# A minibinder on the edge of a BclA sheet

The starting design was a 69-residue minibinder that laid its second strand alongside a strand of its target, a BclA C-terminal domain-containing protein, and rested its second helix on the adjoining sheet.

Target: MPPDNPSTVAVGADVSFPSDGPIGGTNITRTSASSFTLGAIGTYQVLFQVSVSEAGQLILTLNASELAYTVVGRATGTSQIIGMALVTTTTINSVLTVRNPSGNSTALTITANAGGTRAVSAHLVITQIG

Starting binder: SVRVTFPGVDLISPEEQRRIIRSGVRAAGGEQLAIQFEPSDDSPEAHARMQELIRVATEVIREVVRELQ

This is the structural model for those sequences.
Amino acid sequence: MPPDNPSTVAVGADVSFPSDGPIGGTNITRTSASSFTLGAIGTYQVLFQVSVSEAGQLILTLNASELAYTVVGRATGTSQIIGMALVTTTTINSVLTVRNPSGNSTALTITANAGGTRAVSAHLVITQIG
Amino acid sequence: SVRVTFPGVDLISPEEQRRIIRSGVRAAGGEQLAIQFEPSDDSPEAHARMQELIRVATEVIREVVRELQ
């Protein structure tokens, strides 16, 4: 059942994060399981760590637009995709997500661990730094 | 935009990584930067060194952005 329930991220779909992920700043609001509103215009540091079964990539989106420079991935399955980016917004209430890039061919299955013992499948940290 | 990629991030000294990250942040003007972290393998040791390097990168980014203000 993994490919067809909440733990599966279809191509072009956004990653869902646990409700208690760290958010650094009073103007950052989780607006859904997969979306985060960046209230102030500014620069944000974004760290994402997502454990997946397949070889694949993840990318950040801002206002539904994929930010090509942020794409990261692993060529091996059963691994953790880890990326860090600085994202600068130009409008208030910009919406940030982590996406399985449109145009890829493989859905990603979120796993509990990629070689670790902790039950952490997806982790997102957003901090305004400017 | 600027991208920084570390081949086997746990194989490069912390001092060298700090230097590379500082250069990337400055080249990006503290704005559109991305860092790809790739451990040399999936061992617990490589992952532990990866977590330390993520912490260092976070500190260096904040330091350089403050300097650019």

Binder L33 and I35 paired through backbone hydrogen bonds with target L86 and M84, while binder F37 covered target I82 and M84. From the helix, I54, T58, I61 and V65 reached target L47, Q45, L86 and I129, respectively. Several other binder residues gathered around target Y69.

All structures and outcomes here were computed, so the verdicts reflect predicted interfaces and not measured affinities. Each step applied one or more swaps to the baseline, the best binder so far.

## A34G

With A34G, the modelled interface improved. Alanine on the pairing strand had rested against target Y69, whereas glycine only grazed target Y69, M84 and A85. Elsewhere, binder R3, E31 and M50 gained contacts with target V71, T88 and I82, although binder A57 and T58 gave some up. Removing the methyl group may have let the strand settle more comfortably. G34 entered the baseline.

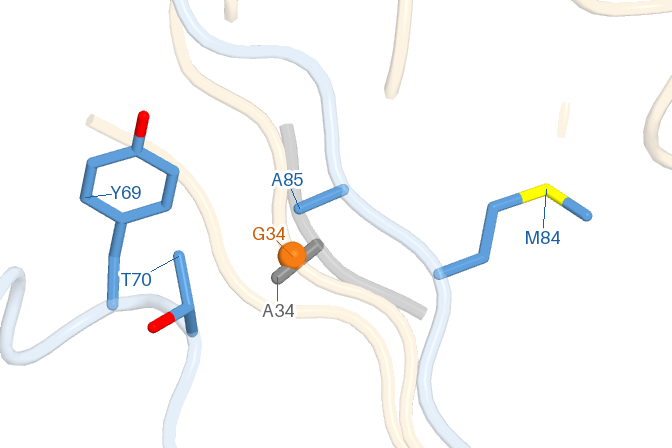
A34G beside target Y69, M84 and A85, with the old side chain in gray, the new residue in orange and target residues in blue. Here and below, any dashes link polar atoms that lie close in one sampled model; only those that persist from model to model count as bonds in the text.

## E31K and L33Y

Together, E31K and L33Y ranked better. In the loop before the pairing strand, lysine kept the backbone hydrogen bond to target T88 and also lay against that residue. Tyrosine preserved leucine's pairing and packing with target L86, while binder R3 lost its bond to target Y69. The lysine's added contact could explain the gain, but the swaps arrived together, and both were carried forward.

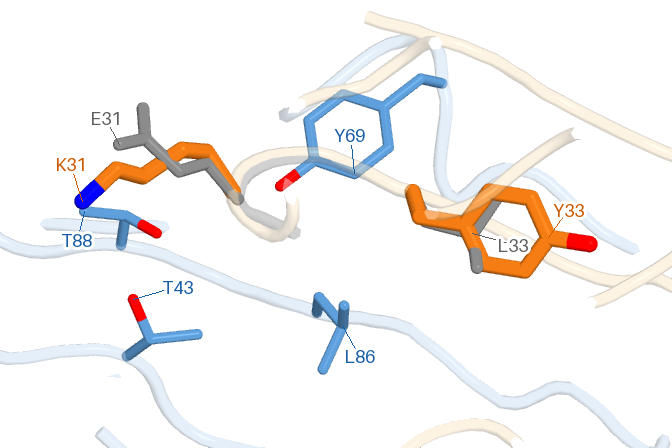
E31K and L33Y near target T43, Y69, L86 and T88.

## Q51M and V65N

The second-helix swaps Q51M and V65N scored far below the baseline. Position 51 lost only glancing contacts, but at 65, valine's packing against target I129 dwindled to a light touch. Polar asparagine was plausibly a poor partner for isoleucine, though its effect was not isolated.

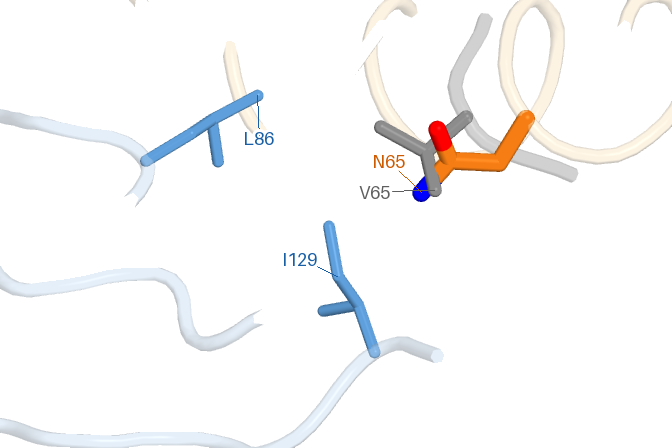
V65N with target L86 and I129.

## I35T

I35T alone brought a large predicted loss. Isoleucine had sat in the middle of the pairing strand, meeting target M84 with both backbone and side chain. With threonine, the binder could not be placed reliably. Both residues are branched and suit strands, so the difference probably lay in isoleucine's larger nonpolar surface.

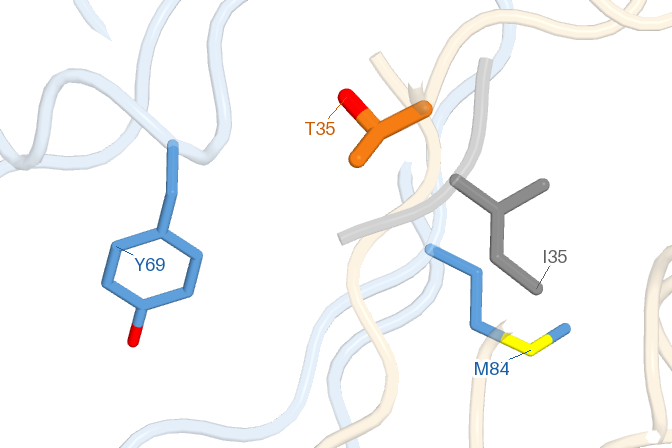
I35T laid onto the baseline's pose, beside target Y69 and M84.

## G30I, Q32F and P39Y

The combination of G30I, Q32F and P39Y ranked far worse. Binder G30 had skimmed target T43 and L86, while binder Q32 and P39 had leaned on target Y69 and R74. No dependable arrangement emerged afterward. Replacing a loop glycine or proline can disturb backbone shape, but no single swap could be blamed.

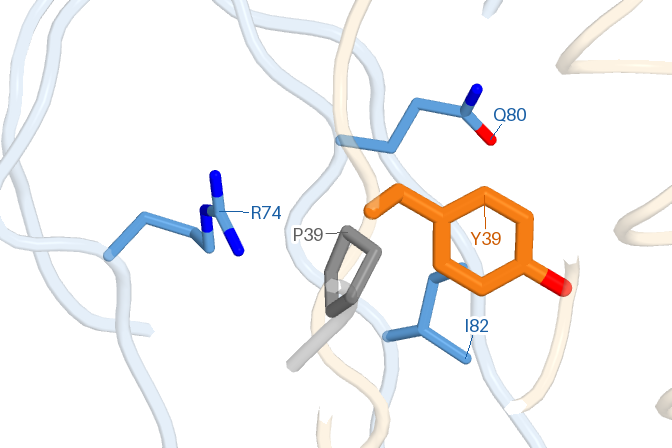
P39Y near target R74, Q80 and I82.

## A57M

A57M was predicted to be severely damaging. In the baseline model, this helix alanine sat against target M84. Methionine found no lasting target contact, and binder I61 lost M84 as well. The longer side chain probably did not fit where the helix met the sheet.

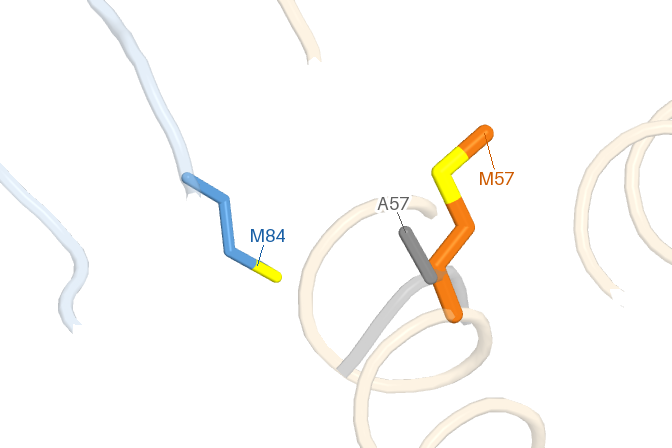
A57M and target M84.

## R3L, V25M and Q69V

The modelled interface deteriorated sharply with R3L, V25M and Q69V. On the first strand, leucine retained target Y69 but gave up arginine's packing and hydrogen bond with target V71. At the binder's end, valine lost glutamine's bond to the backbone of target I129. M25, on the first helix, gained packing with target L86, but binder K31 let go of target T88. The added nonpolar contact apparently could not offset these losses.

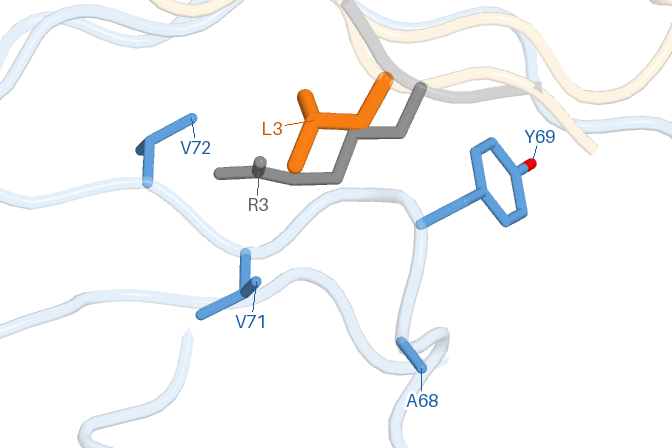
R3L beside target A68, Y69, V71 and V72.

## K31Q, Y33L and R62E

A large predicted loss followed K31Q, Y33L and R62E. Binder L33 maintained the contacts with target L86, but Q31 no longer held target T88. On the second helix, E62 lost arginine's hydrogen bond to target Q45 and its packing on target I129. That made positions 31 and 62 the likelier causes.

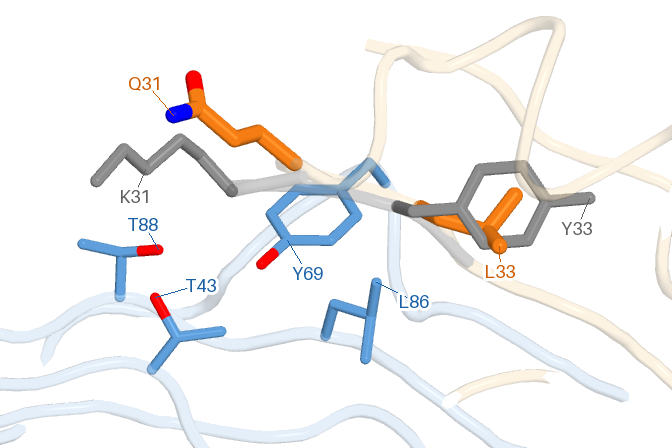
Y33L and K31Q with target T43, Y69, L86 and T88.

## E38D and I61S

E38D with I61S scored far below the baseline. Aspartate on the pairing strand formed a salt bridge with target R74, which glutamate had hardly reached. Serine on the helix kept target L86 but lost target M84, and the backbone hydrogen bond between binder T58 and target Q45 disappeared. A new charge pair seemed a poor trade for nonpolar bulk over the sheet.

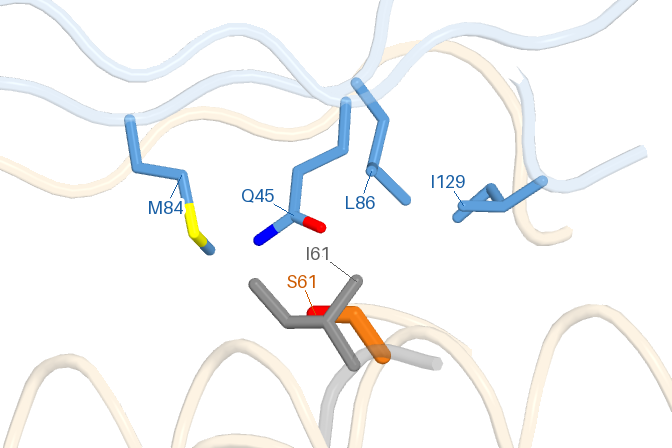
I61S among target Q45, M84, L86 and I129.

## K31L, F37L and I61V

The variant carrying K31L, F37L and I61V ranked far worse. The binder shifted: L31 left target T88, L37 kept target I82 but lost M84, and V61 met target Q45 and T127 in place of M84 and L86. Shrinking two side chains that shared target M84 may have loosened the seating.

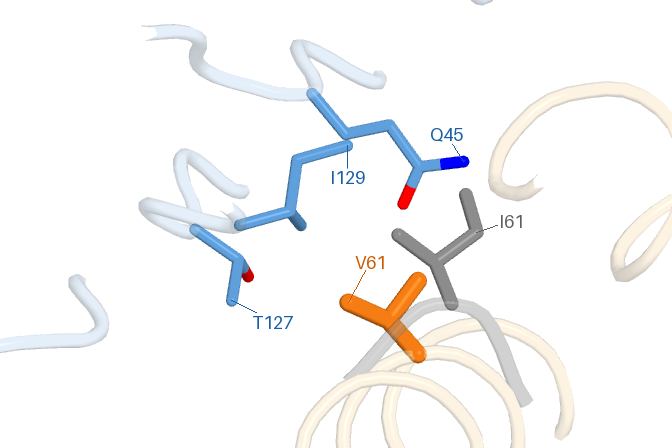
I61V near target Q45, T127 and I129, with the old binder laid onto the new pose.

## K31L, F37L and Q51K

K31L and F37L, this time joined by Q51K, were predicted to be damaging. L31 kept the backbone bond to target T88 without the packing, L37 again missed target M84, and K51 had no stable partner. The loss was smaller than in the previous step, perhaps because binder I61 still covered target M84.

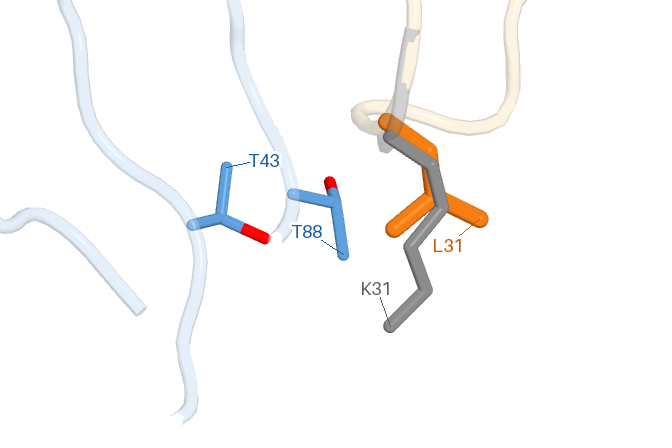
K31L beside target T43 and T88.

## R62Q

R62Q was predicted to be tolerated, ranking about level with the baseline. Glutamine reproduced both the hydrogen bond to target Q45 and the packing against target I129. This suggested that those contacts mattered more than a positive charge. With no clear gain, R62 stayed.

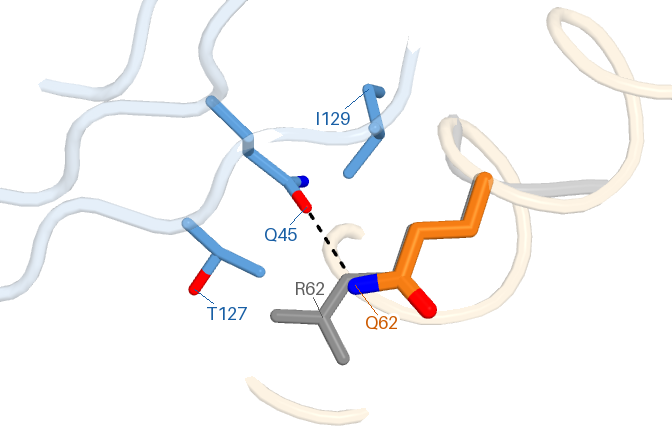
R62Q with target Q45, T127 and I129.

## K31M, Q32G and T58Q

With K31M, Q32G and T58Q, the modelled interface deteriorated. Methionine lay against target T88 without the hydrogen bond, and glycine surrendered most of the contact with target Y69. On the helix, Q58 added packing against target Q45 and M84, but binder R62 lost its bond to that same Q45. Several modest losses may have outweighed the added packing.

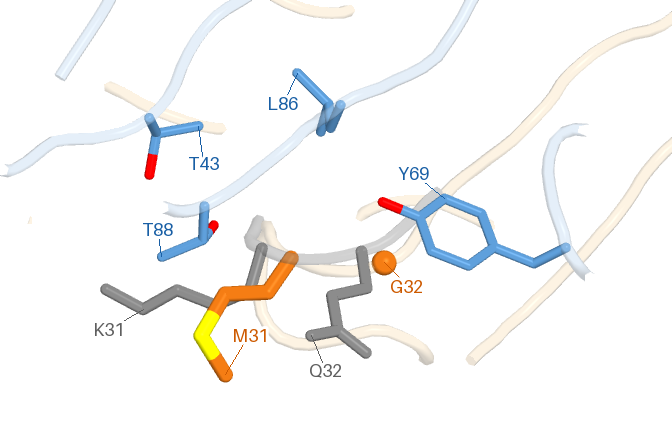
K31M and Q32G near target T43, Y69, L86 and T88.

## K31A and F37T

Pairing K31A with F37T produced a large predicted loss. Lysine had held target T88, and phenylalanine had spanned target I82 and M84. The variant had no trustworthy placement, possibly because both ends of the pairing strand were weakened at once.

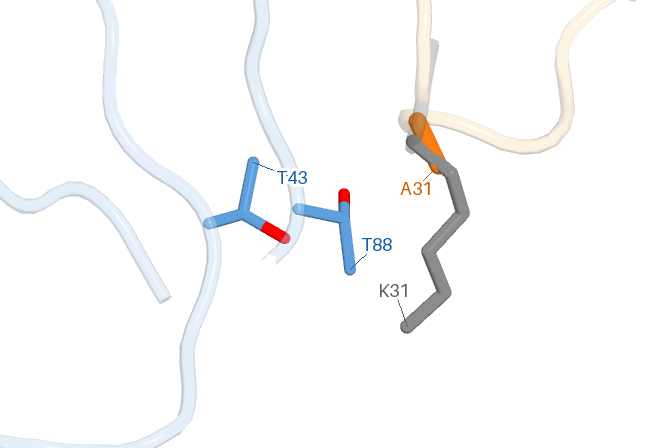
K31A with target T43 and T88.

## Y33K

On its own, Y33K ranked far worse. Backbone pairing with target L86 survived, but the side-chain packing did not, and binder R3 and K31 lost packing too. Strand pairing alone thus appeared insufficient, with a charged lysine making a poor cover for the target's leucine.

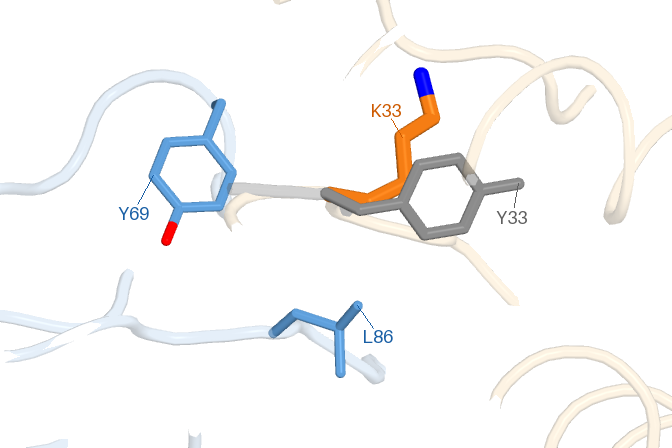
Y33K beside target Y69 and L86.

## P14V, Y33L and I61V

P14V, Y33L and I61V were together predicted to be advantageous. Position 14, in the first helix, had no persistent target contact before or after. L33 preserved pairing and packing with target L86, while V61 kept that residue and exchanged target M84 for Q45. Binder R3 regained its bond to target Y69, and binder E38 and V65 settled against target R74 and L86.

Y33L and I61V had each appeared in losing combinations, so their effects may have depended on their companions. Here binder K31, F37 and R62 were intact. No swap could take sole credit, and all three were kept.

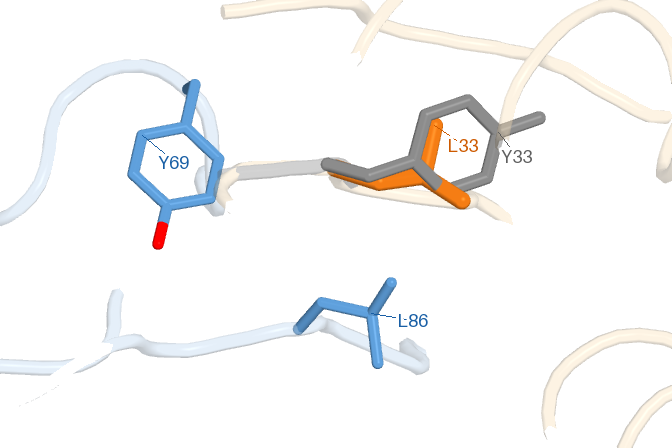
Y33L with target Y69 and L86.

## The design with P14V, E31K, A34G and I61V

That step gave the best design overall, which ranked far better than the start and had a confidently predicted interface. Position 33 had returned to its original leucine.

Final binder: SVRVTFPGVDLISVEEQRRIIRSGVRAAGGKQLGIQFEPSDDSPEAHARMQELIRVATEVVREVVRELQ

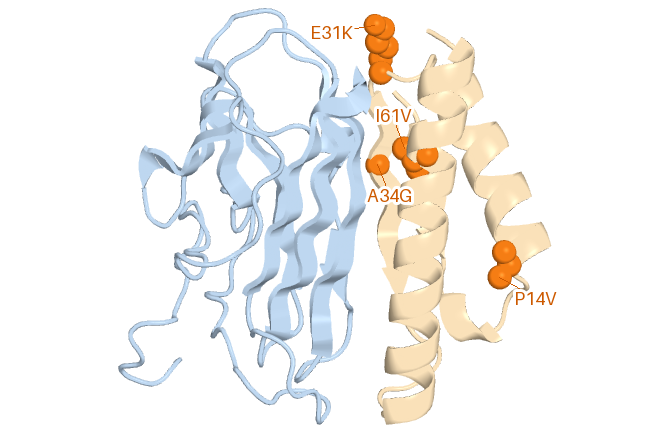
The final complex, with the target in pale blue, the binder in pale orange and side chains that differ from the start as orange spheres.

The predictions favored a binder strand paired with target I82, M84 and L86 and covering them with nonpolar side chains: leucine or tyrosine at 33, isoleucine at 35 and phenylalanine at 37. Glycine was preferred to alanine at 34. Around that strand, the best models used binder R3 to bond with the backbone of target Y69 and V71, and binder K31 to hold target T88.

On the second helix, they favored a small alanine at 57, isoleucine or valine at 61, valine at 65, and arginine or glutamine at 62 to reach target Q45 and I129. They argued against polar replacements at 33 and 35 and against bulk at 57. Less certainly, since those swaps came in groups, they also disfavored polar residues at 61 and 65, a smaller side chain at 37 and an acid at 62.